Mutating a minibinder against a plant DC-UbP/UBTD2 domain protein

The target is a DC-UbP/UBTD2 N-terminal domain-containing protein from Pentapetalae, a group of flowering plants. The sequence used here may be one domain of the full protein.

Target sequence: MGCAGSSQAKGDGSAKKIRKPKPWKHPQPITNSQLVQLREEFWDTAPHYGGRKEIWDALRAAAEADINLAQAIVDSAGVIIQNPDMTVCYDERGAKYELPKYVLSEPTNLIQEG

The binding site is a mostly helical surface, where alanines and larger hydrophobic side chains lie among acidic residues. The binder is a helical minibinder of 91 residues.

Starting design: QSDERIEKAMALYRAFRVLERLASSGISSKRRLKKLYRLLREAARKQPEKFQEEEKRKKDKKKSSRERKRILRLFKMAKEVFERLEKLLKQ

Predicted complex (target, then binder):
Amino acid sequence: MGCAGSSQAKGDGSAKKIRKPKPWKHPQPITNSQLVQLREEFWDTAPHYGGRKEIWDALRAAAEADINLAQAIVDSAGVIIQNPDMTVCYDERGAKYELPKYVLSEPTNLIQEG
Amino acid sequence: QSDERIEKAMALYRAFRVLERLASSGISSKRRLKKLYRLLREAARKQPEKFQEEEKRKKDKKKSSRERKRILRLFKMAKEVFERLEKLLKQ
Repeated sequence: MGCAGSSQAKGDGSAKKIRKPKPWKHPQPITNSQLVQLREEFWDTAPHYGGRKEIWDALRAAAEADINLAQAIVDSAGVIIQNPDMTVCYDERGAKYELPKYVLSEPTNLIQEG
Repeated sequence: QSDERIEKAMALYRAFRVLERLASSGISSKRRLKKLYRLLREAARKQPEKFQEEEKRKKDKKKSSRERKRILRLFKMAKEVFERLEKLLKQ
């Protein structure tokens, strides 16, 4: 029975540095208004499928903050980072939180509305 | 510039709100929350002072006045959450 033997006690948030997703394309080019709508639908819907409301709130705040503040939020909430780009993480009770790239960054094929 | 400063003030306020909810819910321990608290306390002290010094030097028009009021209100709201957090984190 394997333990997570490298359980680094990194309550300070130094071990798993988060970063923005690598550049990515949305399956179809979308406008900023469509991106905003996709993000709102995700944040409104995801908590209904599991996890804790307070952790979802922290993840949304982290997704919308600069990277240094986002790191501090994630660390303070006790979020366990699986993927450095924040697309997969867990809370301390083992609940899984999956974040699509579109809530974490803009796609490279965003349609300019001007 | 002004948009960036508004976003920084909003991010500060939202981070305080998240910290308050985590502290109130008991999901995270006070020790873990104190790291974010120290970061936010430093930002909440420094950002308004720096902002006001910059605004004194500009001697600004009406556009600057509306944006200034929005940013100052966000700092005030963040300070109110900060004061509640002091009580929560001392318990």

All structures and binding effects described here come from a structure prediction model, not from experiments.

In the starting complex, the binder's first helix forms salt bridges from Arg14 to target Glu64 and from Arg21 to target Asp57, with Val18 resting between them on target Asp57 and Ala58. In the following loop, binder Ser28 hydrogen bonds to the backbone of target Ser76. The binder's second helix covers target Leu69, Ala72, Ile73 and Ser76. Each mutant is made from the best design so far and compared with it, and all mutations are in the binder.

1. Lysine 50, in the second helix, has no steady contact with the target and is changed to alanine. Predicted binding is essentially unchanged, and the mutation is not kept. Ala50 makes no lasting contact either, which suggests that this side chain matters little to the interface.

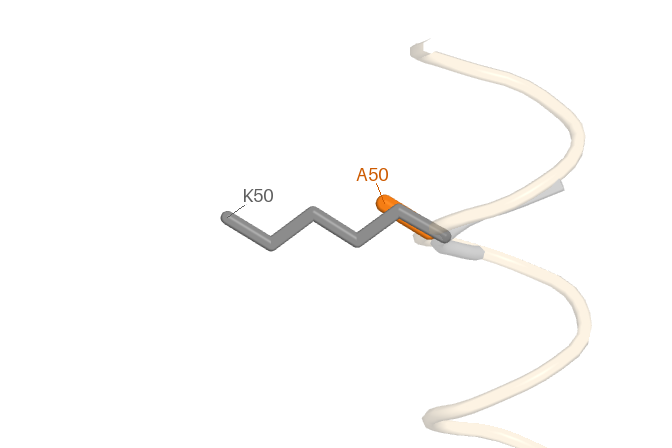
Lysine 50 to alanine, with the old binder laid onto the new pose, the old side chain gray and the new one orange; target residues, blue elsewhere, are too distant to draw. Only one of the repeated predictions is pictured each time, with dashes for its possible hydrogen bonds; some don't hold up in repeat predictions, and the text doesn't count them.

2. The mutation is leucine 22 to arginine, at a first-helix position that rests against target Ala77. This mutant ranks far lower, and the model cannot place it on the target with confidence. A long, charged side chain is probably a poor replacement for leucine against the small nonpolar surface of an alanine.

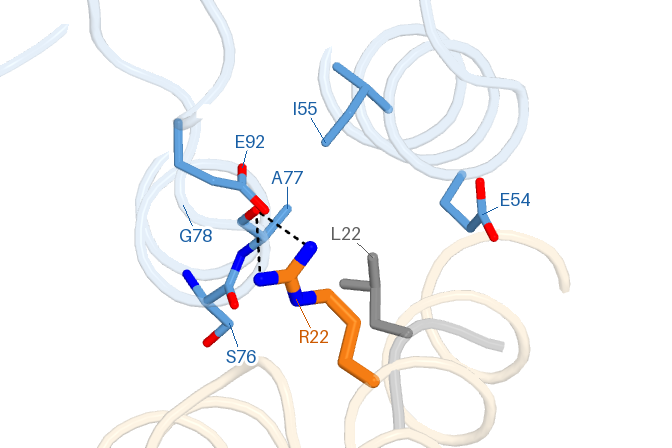
Leucine 22 to arginine, with target Glu54, Ile55, Ser76, Ala77, Gly78 and Glu92.

3. Serine 25 to leucine alters a first-helix residue that only grazes target Glu54. The ranking is about the same, so serine stays. Leu25 also just brushes Glu54. Elsewhere, binder Leu22, Ser28 and Arg32 gain contacts with target Ser76, while other contacts disappear, including the salt bridge from Arg32 to target Glu92. The gains and losses may cancel.

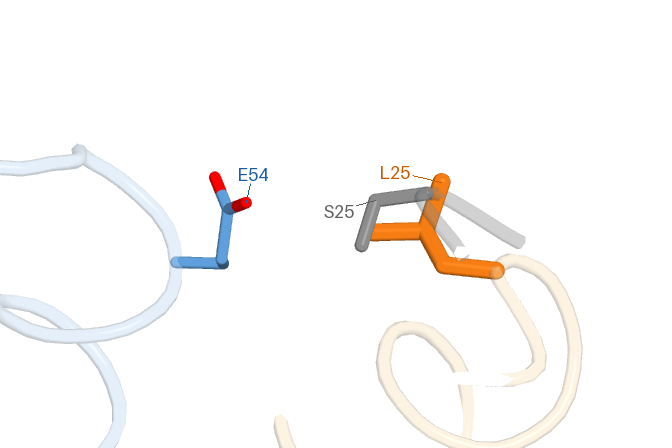
Serine 25 to leucine, with target Glu54.

4. Leucine 36, which lies in the second helix against target Ala72, Ile73 and Ser76, is changed to arginine. Predicted binding is much weaker, and no reliable arrangement of the complex emerges. The likely cost is burying a charge on a largely hydrophobic patch, where it would shed water with little compensation.

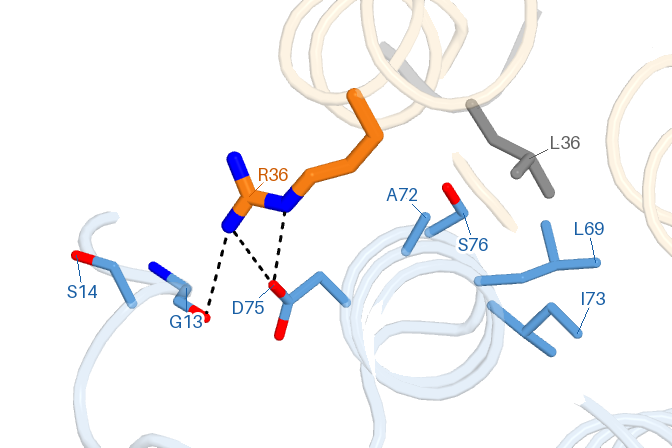
Leucine 36 to arginine, with target residues including Leu69, Ala72, Ile73 and Ser76.

5. This mutant combines leucine 22 to glutamine, isoleucine 27 to leucine and leucine 39 to glutamine. Leu22 touches target Ala77, Ile27 in the loop meets target Arg52 and Glu54, and Leu39 in the second helix grazes target Leu69 and Ala72. The predicted effect is strongly negative, and the binder's placement becomes uncertain. Making two nonpolar positions polar is a plausible cause, though no single mutation can be blamed.

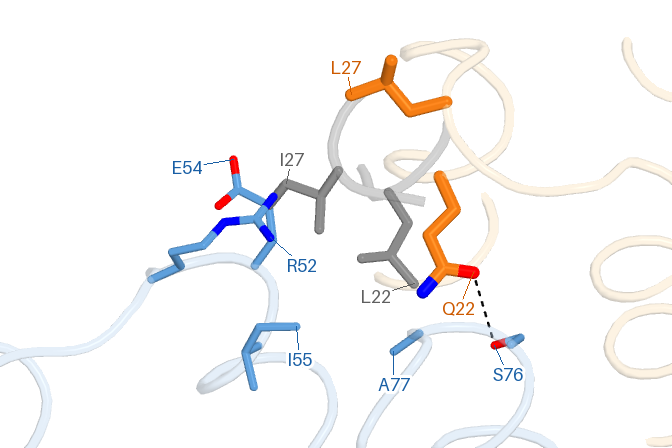
Leucine 22 to glutamine and isoleucine 27 to leucine, with target Arg52, Glu54, Ile55, Ser76 and Ala77.

6. Alanine 15 to aspartate replaces a first-helix methyl group that sits against target Leu69. Predicted binding is reduced. Asp15 only skims target Ala61, Leu69 and Ile73, although binder Arg32 gains a backbone hydrogen bond with target Ser76. A short, negatively charged side chain probably fits badly among these nonpolar neighbors.

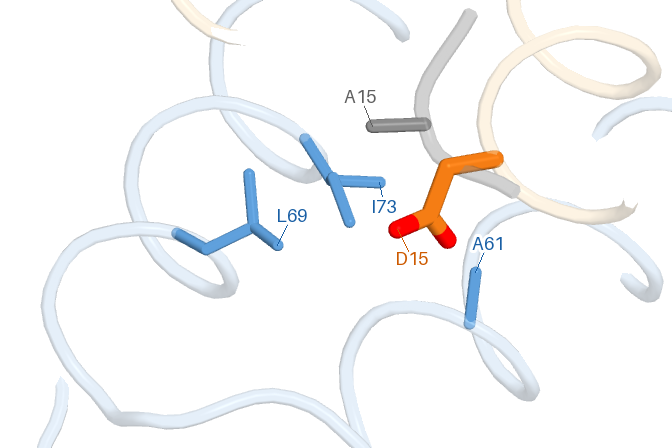
Alanine 15 to aspartate, with target Ala61, Leu69 and Ile73.

7. Arginine 14 to phenylalanine comes with isoleucine 27 to leucine and leucine 39 to glycine. Arg14 pairs with target Glu64, Ile27 touches target Arg52 and Glu54, and Leu39 lightly meets target Leu69 and Ala72. The mutant ranks much lower and has no dependable modelled pose. Phenylalanine cannot form the salt bridge and glycine tends to loosen helices, so either could contribute.

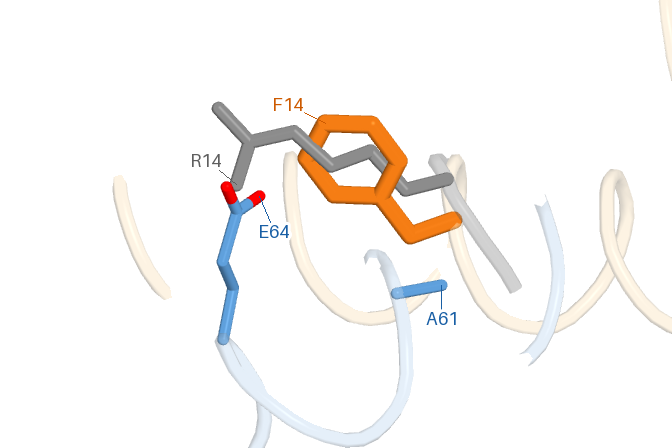
Arginine 14 to phenylalanine, with the mutant laid onto the earlier design's pose beside target Ala61 and Glu64.

8. The mutations are arginine 32 to lysine, lysine 56 to arginine and lysine 61 to threonine. Only Arg32, in the second helix, steadily touches the target, lying against its Asp75, Ser76 and Gly78 and pairing with its Glu92. Predicted binding is weaker. Lys32 reaches only target Ser76, through packing and a backbone hydrogen bond, and binder Leu33 loses contact with that serine. Lysine's shorter reach may be responsible, but it is not tested alone.

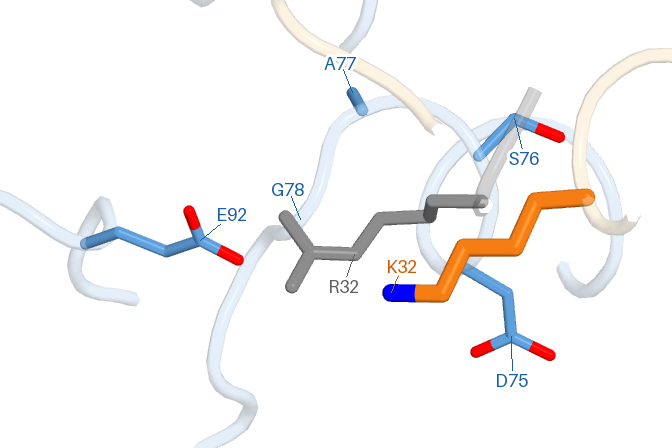
Arginine 32 to lysine, with target Asp75, Ser76, Ala77, Gly78 and Glu92.

9. Alanine 11 to phenylalanine joins serine 25 to aspartate and lysine 35 to asparagine. In the first helix, Ala11 grazes target Leu69 and Ser25 grazes target Glu54, while Lys35 in the second has no steady contact. Predicted binding is greatly reduced, and the model settles on no clear pose. The ring may crowd the interface, or the aspartate may repel target Glu54.

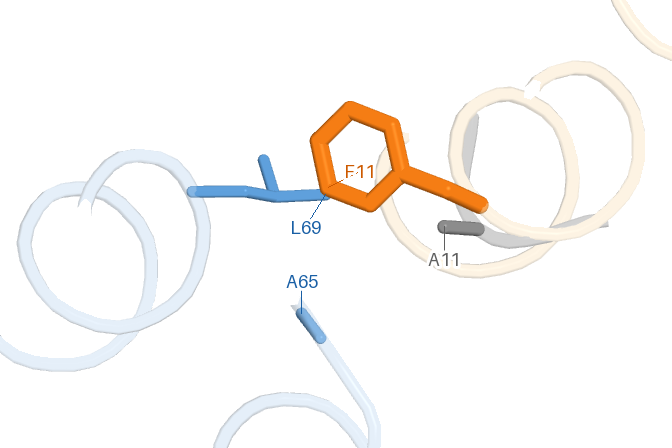
Alanine 11 to phenylalanine, with the mutant laid onto the earlier design's pose beside target Ala65 and Leu69.

10. This mutant carries alanine 15 to methionine, arginine 32 to lysine and alanine 43 to serine. Ala15 touches target Leu69, Arg32 holds its contacts around target Ser76 and Glu92, and Ala43 has no steady partner. It ranks far lower. Met15 reaches target Ala65 as well as Leu69, while Lys32 again keeps only target Ser76. Both mutants with Lys32 fare poorly, which casts suspicion on it, but the contacts do not explain the larger drop here.

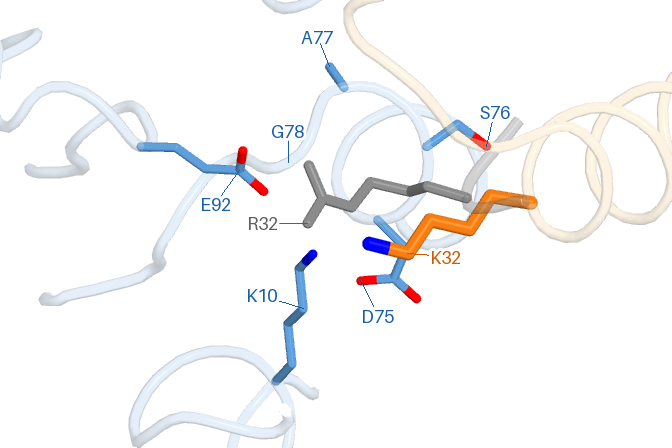
Arginine 32 to lysine, with target Lys10, Asp75, Ser76, Ala77, Gly78 and Glu92.

11. Serine 25 to glycine removes the side chain that brushes target Glu54. The predicted effect is strongly negative, leaving no trustworthy pose. Because leucine is tolerated here, the missing hydroxyl is an unlikely explanation. Glycine's flexibility may instead unsettle the end of the first helix and the loop that follows.

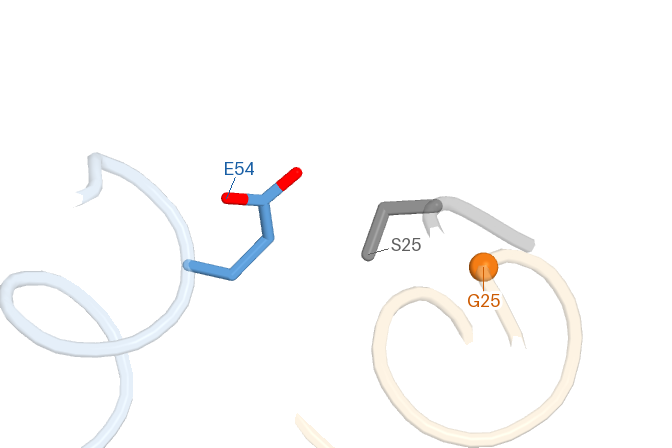
Serine 25 to glycine, with target Glu54.

12. Glutamate 7, early in the first helix and without steady target contact, is changed to arginine. Predicted binding is improved, and this mutant replaces the starting design as the best design so far. Arg7 has no steady contact either, though binder Arg32 gains a backbone hydrogen bond with target Ser76. Exchanging a negative charge for a positive one may help through longer-range attraction to the acidic site.

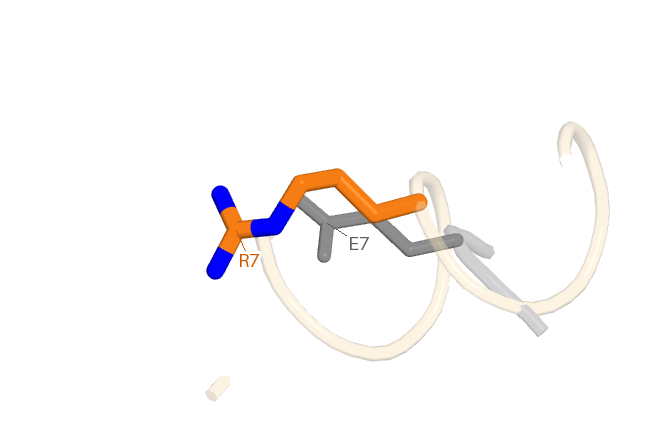
Glutamate 7 to arginine, with no target residue close enough to draw.

13. Alanine 15 to glutamine is made together with alanine 23 to valine and glutamate 86 to lysine. Ala15 rests on target Leu69, while Ala23 in the first helix and Glu86 in the third lack steady contacts. The mutant ranks higher, and all three mutations are carried forward. Gln15 lies against target Ala61 and hydrogen bonds to its backbone. Binder Arg7, Ala11 and Arg14 now meet target Val36, Glu64 and Arg60, respectively, while binder Ser25 and Ile27 lose their contacts around target Glu54. Glutamine can donate a hydrogen bond, unlike aspartate or methionine, which may explain the gain, but its companions could also contribute.

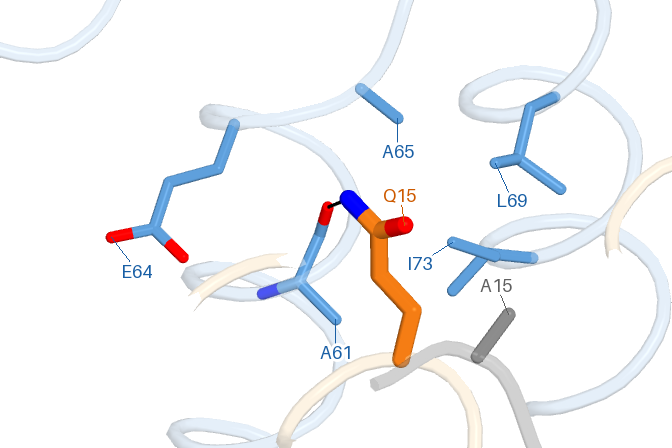
Alanine 15 to glutamine, with target Ala61, Glu64, Ala65, Leu69 and Ile73.

14. Alanine 11, now resting against target Glu64, is changed to asparagine. Predicted binding is much weaker. Asn11 still touches Glu64, but the hydrogen bond from binder Gln15 to target Ala61 is lost. The larger side chain may shift the helix enough to disturb that bond, one turn away.

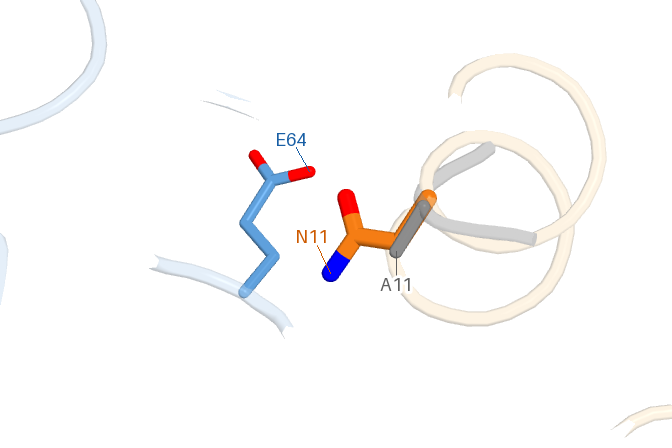
Alanine 11 to asparagine, with target Glu64.

15. Lysine 50 to alanine is tried again in the current background, where the lysine still has no steady target contact. The predicted effect is neutral, and lysine is retained. Ala50 again stays clear of the target, consistent with a position outside the interface.

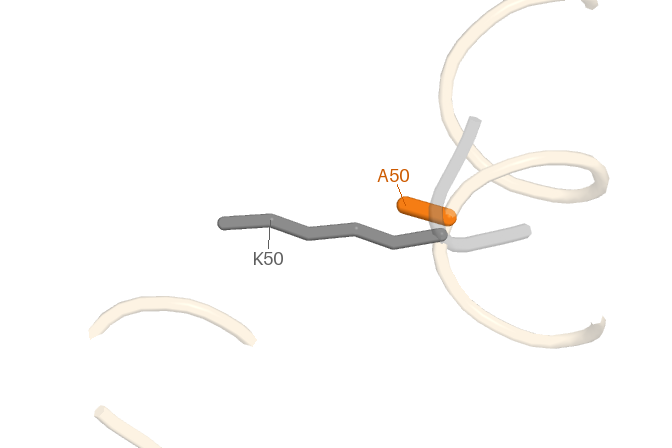
Lysine 50 to alanine, with no target residue near enough to show.

16. Leucine 39 to phenylalanine changes a second-helix residue that now lies against target Leu69. This mutant ranks far below the best design so far. Phe39 contacts target Asn68 and Ala72 instead of Leu69. The rigid ring probably cannot reproduce the fit between the two leucines, even though it is also hydrophobic.

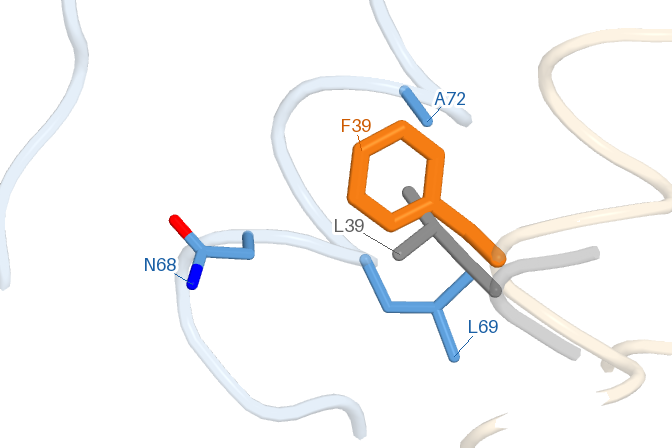
Leucine 39 to phenylalanine, with target Asn68, Leu69 and Ala72.

17. Alanine 11 to tyrosine places an aromatic side chain where a methyl group meets target Glu64. Predicted binding is sharply reduced. Tyr11 keeps that contact, but binder Arg7 parts from target Val36. Together with the asparagine mutant and the combination containing Phe11, this suggests that the helix needs a small residue here to approach the target closely.

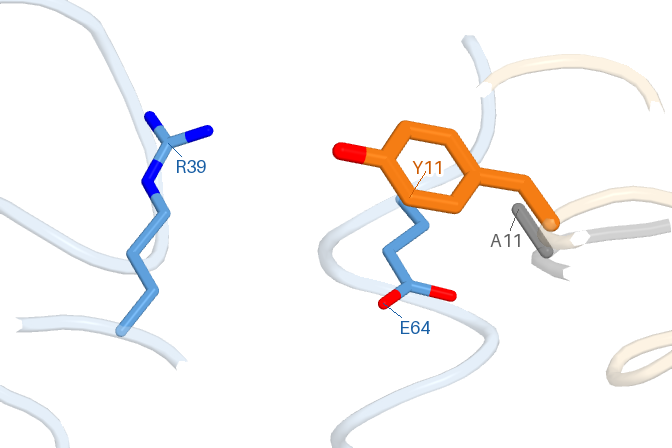
Alanine 11 to tyrosine, with target Arg39 and Glu64.

18. Proline 48, a second-helix residue with no steady target contact, is changed to isoleucine. Predicted binding is stronger, and the mutation is kept. Ile48 does not engage the target either, so contacts do not explain the result. Proline lacks the backbone hydrogen that helices use for bonding, and replacing it may steady the binder's fold.

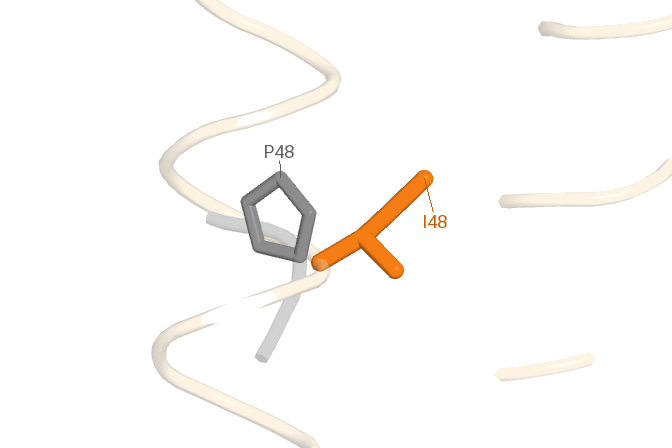
Proline 48 to isoleucine, with no target residue close enough to draw.

19. Arginine 14 to isoleucine is combined with leucine 22 to isoleucine and leucine 36 to phenylalanine. Arg14 pairs with target Glu64 and lies against the like-charged target Arg60, Leu22 touches target Ser76 and Ala77, and Leu36 covers target Ala72 and Ile73. The mutant ranks lower and is set aside. Ile14 has no steady contact, Ile22 keeps the same partners, and Phe36 adds target Leu69 and Ser76. The lost salt bridge may outweigh the extra packing, although the three effects cannot be separated.

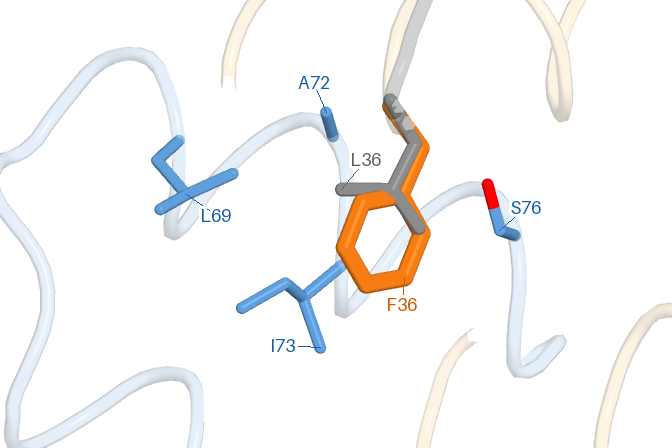
Leucine 36 to phenylalanine, with target Leu69, Ala72, Ile73 and Ser76.

The best design overall is mutant 18, which carries glutamate 7 to arginine, alanine 15 to glutamine, alanine 23 to valine, proline 48 to isoleucine and glutamate 86 to lysine. It ranks far higher than the starting design, and its interface is predicted with confidence.

Final design: QSDERIRKAMALYRQFRVLERLVSSGISSKRRLKKLYRLLREAARKQIEKFQEEEKRKKDKKKSSRERKRILRLFKMAKEVFERLKKLLKQ

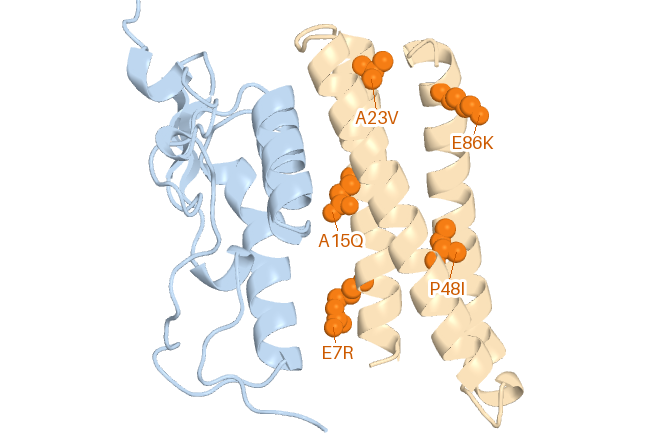
The whole final complex, with the target pale blue, the binder pale orange and the side chains that differ from the start as orange spheres.

Against this target, the predictions favor a first helix that answers the acidic residues with positive charge: binder Arg14 pairs with target Glu64, binder Arg21 pairs with target Asp57, and arginine is preferred to glutamate at position 7. They favor a small alanine at position 11. Glutamine at position 15 supplies a hydrogen bond to the backbone of target Ala61, though its benefit is seen only alongside other mutations.

The modelled interface also relies on aliphatic side chains. Binder Val18 sits by target Ala58 and Ala61, Leu22 on target Ser76 and Ala77, Leu36 on target Ala72 and Ile73, and Leu39 and Leu40 on target Leu69. Binder Ser28 ties the loop to the backbone of target Ser76. Positions 18, 21, 28 and 40 are never mutated, so their roles rest on modelled contacts alone. Outside the interface, isoleucine is favored over proline at position 48.

The predictions argue against arginine at binder positions 22 and 36, aspartate at 15, larger residues at 11, phenylalanine at 39 and glycine at 25. Replacing binder Arg14 or Arg32 also looks unfavorable, but that evidence comes only from combined mutations, and Arg32 is not among the final design's steady contacts.